Side-chain requirements for a minibinder against Leptonema THEM4

A single tryptophan, set in a helix among several phenylalanines, marked the binding site on acyl-coenzyme A thioesterase THEM4 from Leptonema. A helical minibinder of 65 residues was varied against this surface. All structures and effects on binding described here were computed, and none was measured.

Target sequence: MQIPADAITLPFAPSRLLLSLDRKLEQYYDEKHETFWFRFHPGKKVEGPPHHVHGGFLATLMDEAMGSVAWLNGFTVVTHRLHMEYRKPVPLKKRHTVRSTVAEKQKRRIITESSLFDDEGNVLTGARGEFFIIDFARLGDIPDEYRVFHDFHELRRQGKGVGAAFAALQSEKG

Starting binder sequence: MLTKEEKRKKLKLELAIYRAYKAGAFFMLRIYKKIGSGMAPDAEERIKYLDKMIKKVKKELKKLS

The two are predicted to dock like this:
């Protein structure tokens, strides 16, 4: 497993569930392959089986990763279905890496795939997510406080890179 | 080692990212409240965290001005 050296480092913005379980979560986005990455060292707070990560934490982590890759691709989503495959136990106190991608864009759904790797490149856990897309137009006019979020998503849907899309938002606020 | 200008650019990018995240969390909060979802507190906690981080980045930017 290898996170690309030119991947964009994203600031930490955890869901409440991940914040309460583990705070050492690194996040990256690889623009070339349009992949989202987590990297973390699980400690005792997320233990399930002795010396191994709880399956529920793995599901939470990988659901977050798959939702994040959808969001960074310009779509606000909610999880509809989550399919987990626990192939091998995930040991505590070792570095692990999650890679997530958009596998398919449908009219009202985003299909995602995710894999969790050890440092040797073995896939320990697999996941597939099906997400509903939330339609902004259905919610009426976009208030000013939501404008930056909408503008970022429009730029992403137009094909602007993640870094460039975020940078374009800077010039509007000065 | 980053120059002053490179550090300023990095902080401005972080600020834009946090603002976009906060706007997204506000949007989800509005949806959760409209449908009566128990996930509204999760969105509220994310907004609170993001407000803290935005304030922190703004302080760092001021130090470089």
């Amino acid at each position: 497993m290898q996170i690309p050296a030119d991947a964009i480092t994203l600031p930490f913005a955890p869901s409440r569930l991940l914040l309460s379980l583990d705070r050492k979560l690194e996040q990256y986005y690889d623009e070339k392959h349009e992949t989202f990455w987590f990297r973390f060292h699980p400690g005792k707070k997320v233990e399930g089986p002795p010396h191994h990560v709880h399956g529920g934490f793995l599901a939470t982590l990988m659901d977050e990763a798959m939702g994040s890759v959808a969001w960074l691709n310009g779509f606000t989503v909610v999880t509809h279905r989550l399919h987990m495959e626990y192939r091998k136990p995930v040991p505590l106190k070792k570095r692990h890496t999650v890679r997530s991608t958009v596998a398919e864009k449908q009219k009202r759904r985003i299909i995602t795939e995710s894999s969790l790797f050890d440092d040797e490149g073995n896939v320990l856990t697999g996941a597939r997510g099906e997400f509903f897309i939330i339609d902004f137009a259905r919610l009426g006019d976009i208030p000013d406080e939501y404008r930056v979020f909408h503008d970022f998503h429009e730029l992403r849907r137009q094909g602007k890179g993640v870094g460039a899309a975020f940078a374009a938002l800077q010039s509007e606020k000065g | 080692m980053l120059t002053k200008e490179e550090k300023r650019k990095k902080l401005k990018l972080e600020l834009a990212i946090y603002r976009a995240y906060k706007a997204g969390a506000f949007f989800m909060l509005r949806i959760y409240k409209k449908i009566g979802s128990g996930m509204a507190p999760d969105a509220e906690e994310r907004i609170k965290y993001l407000d803290k981080m935005i304030k922190k980045v703004k302080k760092e930017l001021k130090k470089l001005s």

In the starting model, the binder's first helix lay against the target's Pro11, Trp71, Tyr146, Phe149 and Phe166, while its second helix met the stretch from Phe12 to Arg16. Each variant was made from, and compared with, the parent sequence, meaning the best design up to that point.

(1) I17K with Y21K caused a large decrease in predicted affinity. In the parent, Ile17 had rested on the target's Pro11 and Phe166, and Tyr21 on its Ala13 and Trp71. The variant could not be placed reliably, probably because these nonpolar surfaces offered nothing to offset the burial of charge.

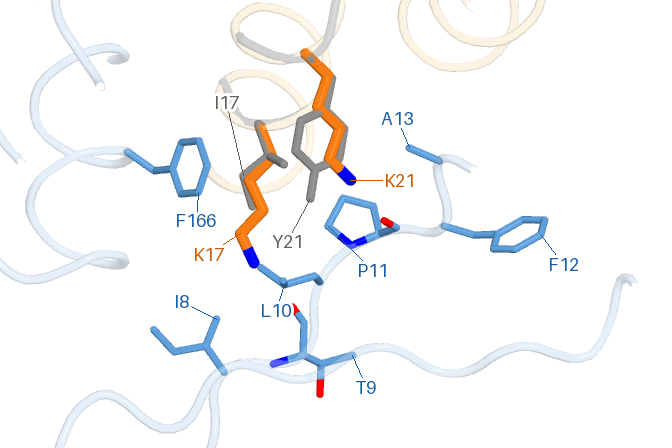
I17K and Y21K overlaid on the parent pose near target Pro11, Ala13 and Phe166, with old side chains gray, new ones orange and target residues blue. In every panel, a dashed line is a polar contact in that particular model; only those that persist from model to model count as bonds in the text.

(2) Predicted affinity also decreased sharply with I17V and Y21E, and no dependable binding mode emerged. Valine kept position 17 hydrophobic, whereas glutamate replaced the ring beside the target's Trp71 with a carboxylate. The latter seemed the likelier cause, although the two were not separated.

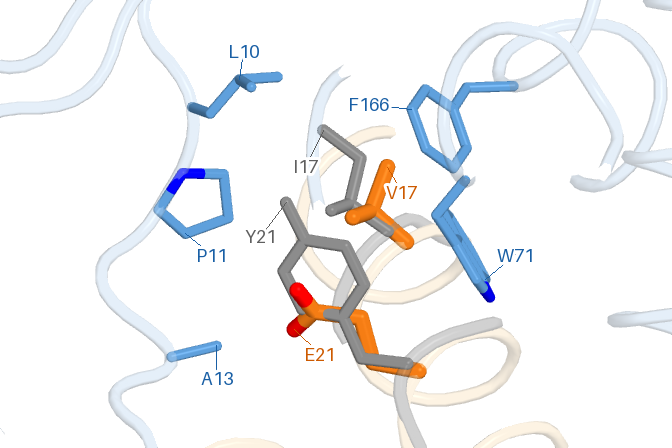
I17V and Y21E overlaid on the parent pose, with target Pro11, Trp71 and Phe166.

(3) R30A and E45Y left predicted affinity essentially unchanged, and the parent was kept. Alanine gave up most of Arg30's contact with the target's Tyr146. Tyr45 exchanged a salt bridge to target Arg16 for packing against Arg16 and Leu19, while binder Asp42 and Tyr49 each lost an interaction. Gains and losses may have cancelled.

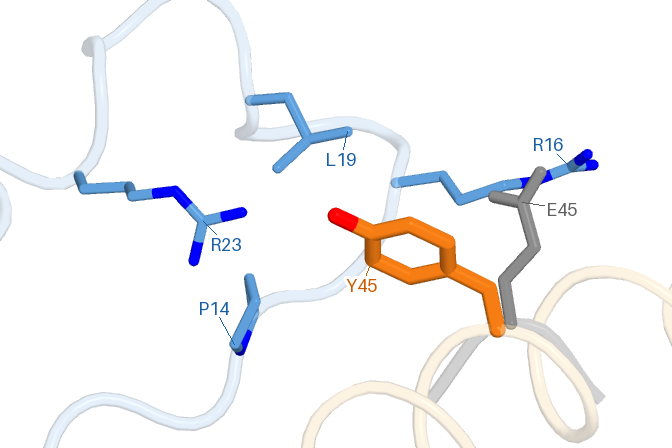
E45Y beside target Arg16 and Leu19.

(4) E14D together with I17V increased predicted affinity, and this variant became the parent. Glu14 had made no persistent contact, but the shorter aspartate lay against the target's Pro11, and Val17 still reached Pro11 and Phe166. Binder Ala16 took over from Ala20 against Phe166, and binder Arg46 traded contact with target Ser15 for a hydrogen bond to the Pro14 backbone. The smaller side chains may have allowed a slight reseating. Valine's presence here also pointed to Y21E as the liability in variant 2.

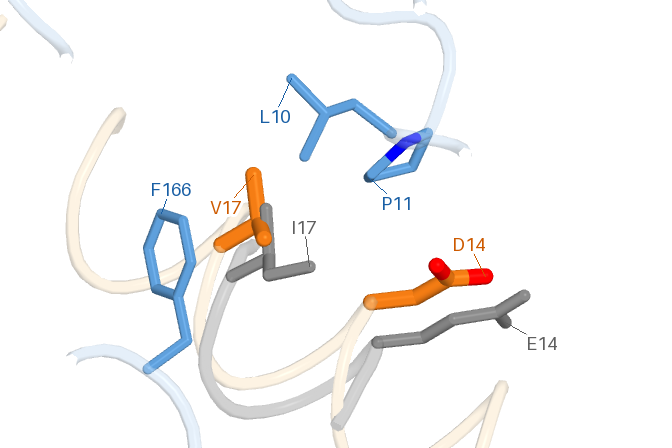
E14D and I17V with target Leu10, Pro11 and Phe166.

(5) A large decrease in predicted affinity followed D14S and Y21I. The model no longer settled on a pose after losing the aspartate at the target's Pro11 and the tyrosine at its Ala13 and Trp71. If position 21 was responsible, hydrophobicity alone was insufficient, and a branched side chain could not replace a flat ring.

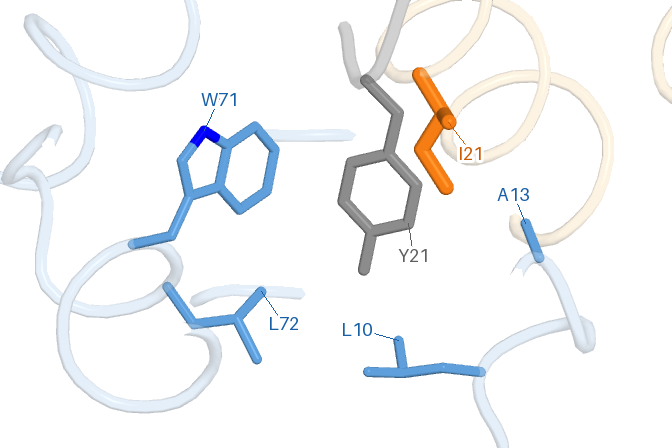
Y21I with target Ala13, Trp71 and Leu72.

(6) The D14Q, F27N variant decreased predicted affinity. Gln14 only grazed the target's Pro11. Phe27 had occupied a hydrophobic patch formed by target Ile134, Phe136, Leu139 and Phe149, of which the small, polar asparagine retained only Phe136. New contacts from binder Lys22, Phe26 and Arg30 evidently did not compensate.

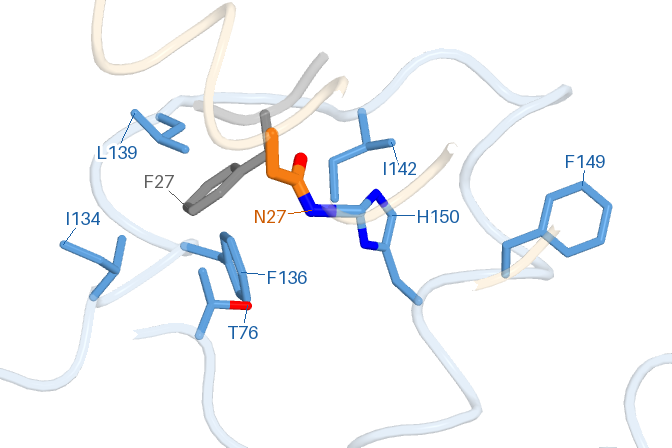
F27N among target Ile134, Phe136, Leu139 and Phe149.

(7) With V17T and R30W, predicted affinity decreased steeply and the binder's placement became uncertain. Threonine has much the same shape as valine, but would have brought a hydroxyl against the target's Pro11 and Phe166. Arg30 had only brushed target Pro143, where a bulky indole might have fitted poorly. Either could have been responsible.

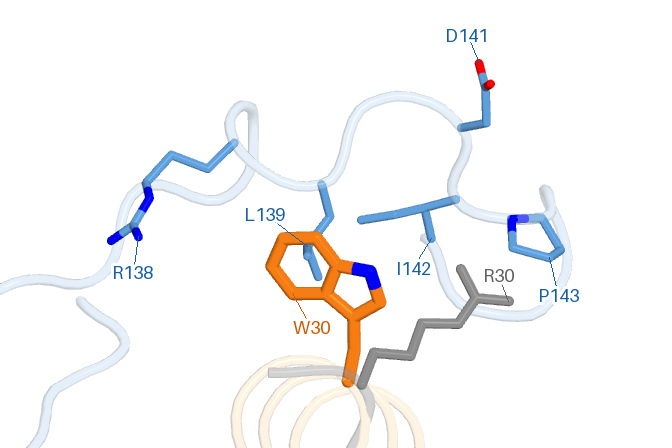
R30W overlaid on the parent pose near target Leu139, Ile142 and Pro143.

(8) Y21Q combined with R30E decreased predicted affinity. Gln21 left the target's Ala13 and Trp71 for Phe12, and Glu30 had no lasting partner in place of Pro143. Binder Tyr49 and Leu50 gained contact with Ala13, but Asp42 lost its salt bridge to target Arg16. Every replacement of Tyr21 had accompanied a decrease, suggesting a need for the ring, though none was tested alone.

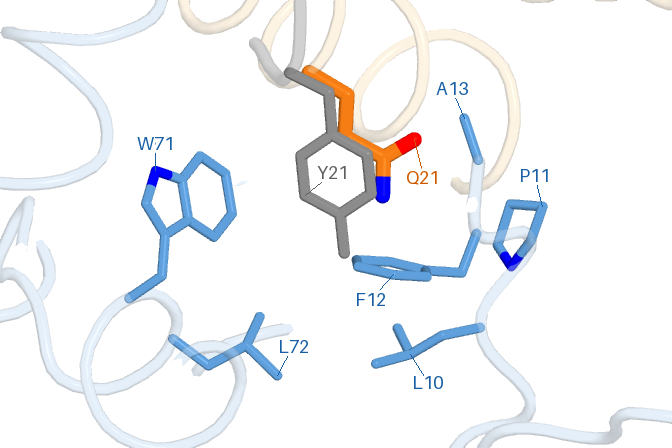
Y21Q with target Phe12, Ala13 and Trp71.

(9) Predicted affinity decreased greatly on introducing K10E and L13H, and no credible complex was obtained. Lys10 had lain along the target's Thr9, and Leu13 against its Phe166. A more polar histidine may have covered that phenyl ring poorly, but the charge reversal could also have contributed.

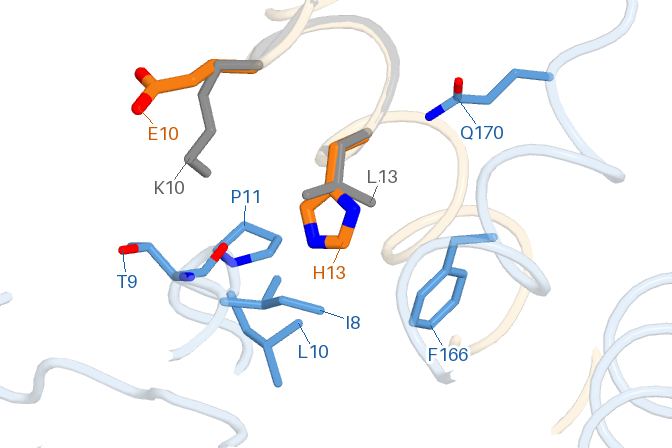
K10E and L13H overlaid on the parent pose near target Thr9 and Phe166.

(10) F26I alone produced a large increase in predicted affinity and was carried forward. Phe26 had contacted the target's Tyr146, whereas isoleucine packed against both Glu145 and Tyr146. A compact aliphatic side chain perhaps fitted this loop better than a ring, although the added contact hardly accounted for so large an effect.

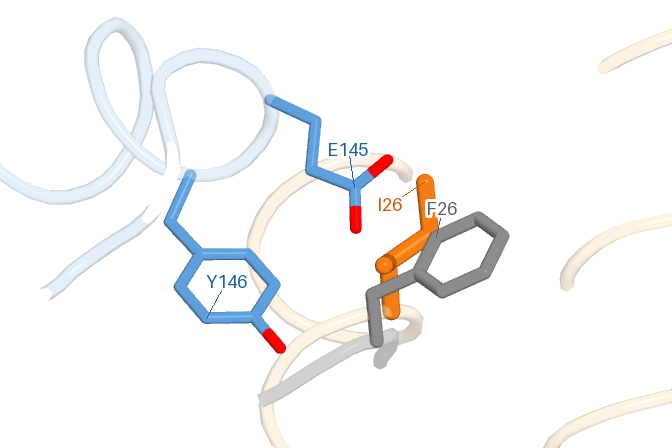
F26I against target Glu145 and Tyr146.

(11) The single substitution R46K decreased predicted affinity. Arg46 had hydrogen-bonded to the backbone of target Ala13 and Pro14, while lysine merely rested against Ala13. Binder Tyr18 also lost its bond to the backbone of target Phe12. Positive charge was thus apparently not enough, and the multiple donors of the guanidinium group seemed to matter.

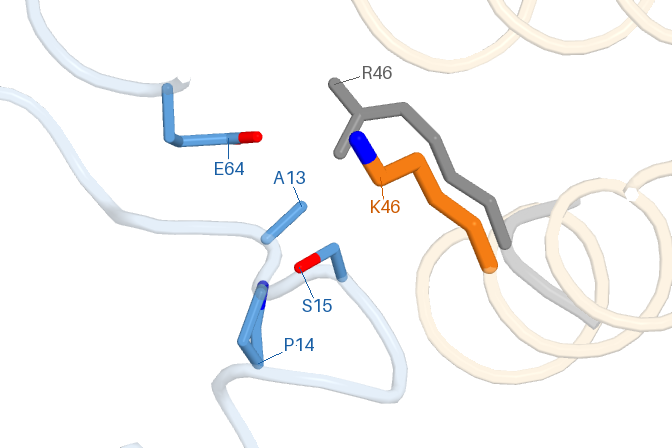
R46K near target Ala13, Pro14 and Ser15.

(12) G24R decreased predicted affinity markedly. Gly24 had made only faint contact with the target's Phe149, and arginine pressed against both Trp71 and Phe149. Binder Arg46 and Leu50 gained contacts, including a salt bridge from Arg46 to target Glu64, but Tyr18 lost its backbone hydrogen bond. The long, charged side chain probably displaced the helix from a close fit.

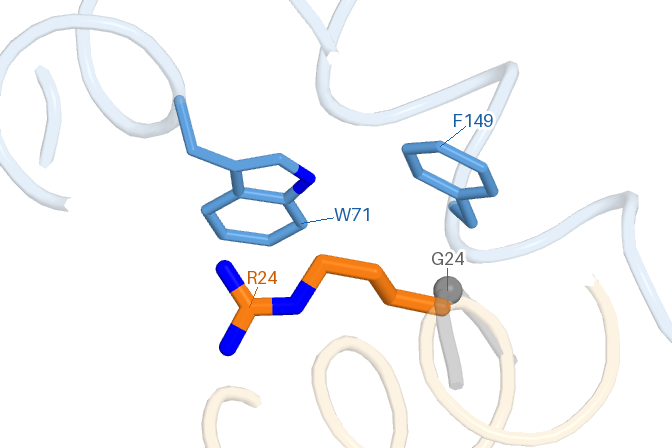
G24R beside target Trp71 and Phe149.

(13) Pairing D42K with L50I decreased predicted affinity. Asp42 had formed a salt bridge with the target's Arg16, which lysine scarcely approached, as expected for like charges. Ile50 gave up a marginal contact with target Ala13, and binder Tyr49 lost its bond to the backbone of target Phe12. A new salt bridge between binder Arg46 and target Glu64 did not offset these losses.

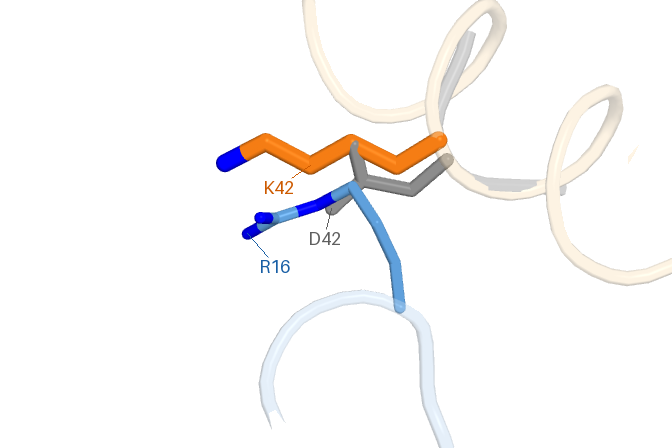
D42K near target Arg16.

(14) A23G and Y49F increased predicted affinity, and both entered the parent sequence. Ala23 had packed on the target's Tyr146 and Phe149, but glycine only skimmed these and Glu145. Tyr49 had hydrogen-bonded to the backbone of target Phe12 and touched Ala13, Pro14 and Leu19; phenylalanine simply lay against Phe12 and Ala13. The hydroxyl appeared dispensable, but the contacts did not explain the gain.

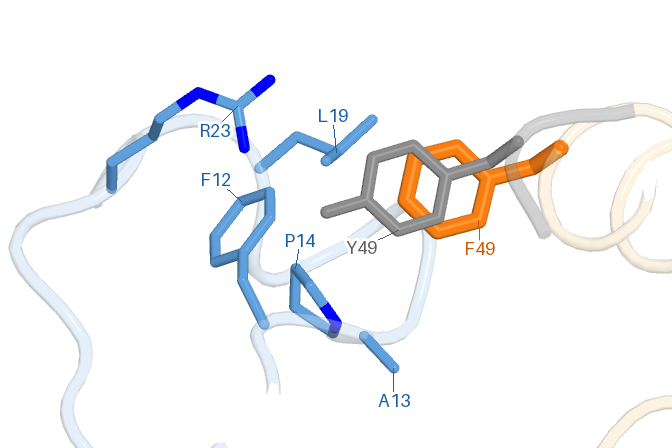
Y49F with target Phe12, Ala13, Pro14 and Leu19.

(15) Predicted affinity decreased with F27L. Leucine kept the target's Phe136, Tyr146 and Phe149 and added Leu139, but no longer reached Thr76 or Ile134. Although binder Ile31 gained contact with Phe136, the patch seemed to prefer the breadth of an aromatic ring, in keeping with the asparagine variant.

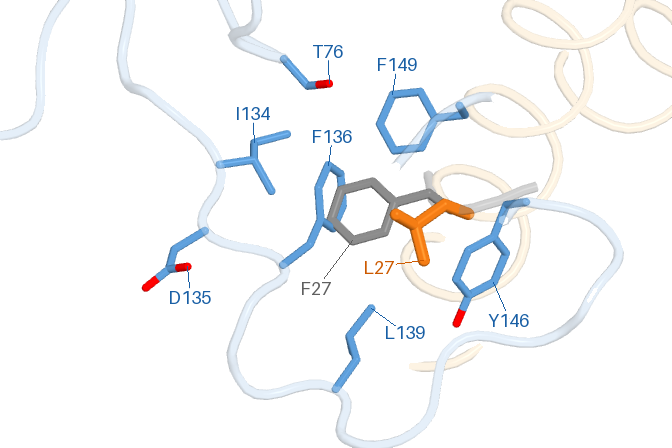
F27L among target Thr76, Ile134, Phe136, Leu139, Tyr146 and Phe149.

(16) K12H with R19K made no appreciable difference to predicted affinity, so the parent stood. His12, like Lys12, was barely in reach of the target's Gln170. Lys19 preserved the packing on target Val148 but lost the arginine's hydrogen bond to the Glu172 backbone, which presumably contributed little.

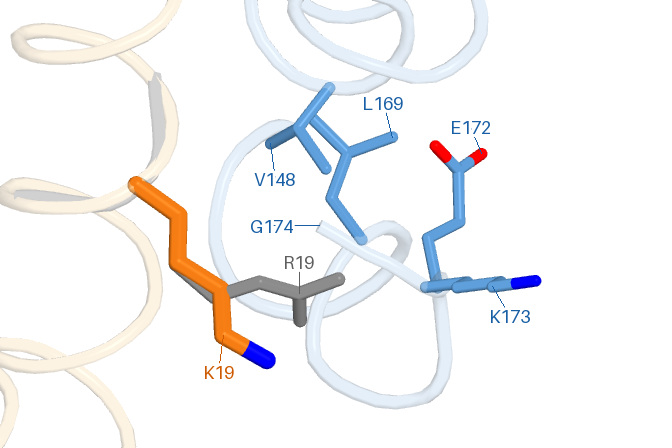
R19K near target Val148 and Glu172.

(17) A20V and G24K together decreased predicted affinity. Valine turned the alanine's glancing contacts with target Trp71, Phe149, Phe152 and Phe166 into firm packing, and Lys24 also met Trp71 and Phe149. As with G24R, binder Arg46 shifted toward target Ser15 and Glu64, here losing its bond to the Ala13 backbone. Crowding at position 24 was again plausible, leaving the valine's own effect unresolved.

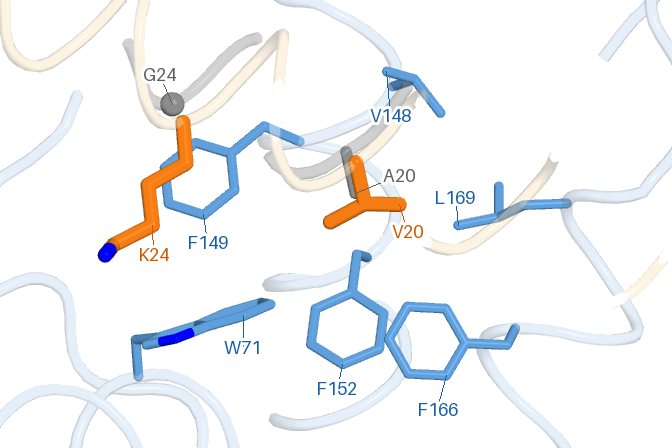
A20V and G24K with target Trp71, Phe149, Phe152 and Phe166.

(18) A16E with E45F brought a severe decrease in predicted affinity, leaving no well-defined pose. Ala16 had sat against the target's Phe166, where a larger, charged side chain was probably unwelcome. Phe45 could not retain the salt bridge to target Arg16, but that bridge had been lost without net cost in variant 3, so suspicion fell mainly on A16E.

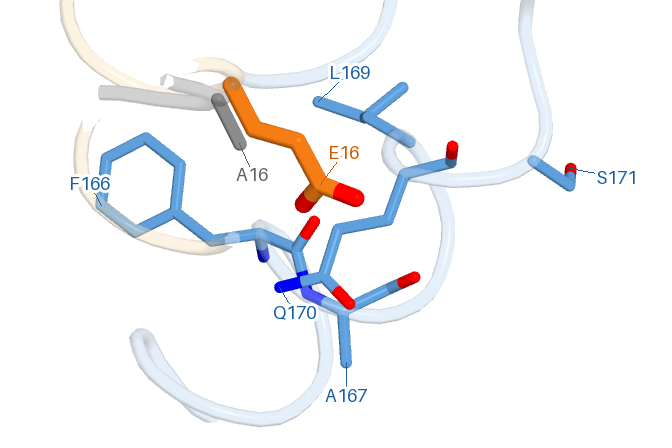
A16E overlaid on the parent pose near target Phe166, Leu169 and Gln170.

The best design overall was variant 14, carrying E14D, I17V, A23G, F26I and Y49F. Its interface was modelled with confidence, and its predicted affinity was far above that of the starting design.

Final binder sequence: MLTKEEKRKKLKLDLAVYRAYKGGAIFMLRIYKKIGSGMAPDAEERIKFLDKMIKKVKKELKKLS

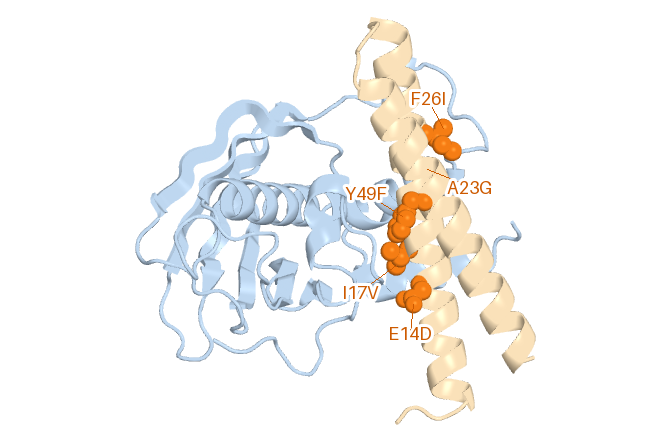
The final complex, with the target pale blue, the binder pale orange and the side chains that differ from the start as orange spheres.

The predictions favored a largely nonpolar first helix, with Leu13, Ala16 and Val17 covering the target's Phe166, and Asp14 and Val17 meeting its Pro11. Aromatic rings were preferred at binder position 21, against target Trp71, and at position 27, in the patch around Phe136 and Phe149. Isoleucine was preferred to phenylalanine at position 26, beside target Glu145 and Tyr146, and glycine was favored at position 24. On the second helix, the models favored Arg46 for bonding to the target backbone, Phe49 against target Phe12 and Ala13, and an acidic residue at position 42 near target Arg16. Positions 12 and 19 tolerated the changes tried.

The predictions disfavored polar or charged residues at binder positions 13, 16, 17, 21 and 27, although that evidence came from paired substitutions. They also disfavored long basic side chains at position 24, where additional contact with the target's Trp71 and Phe149 came with weaker predicted binding.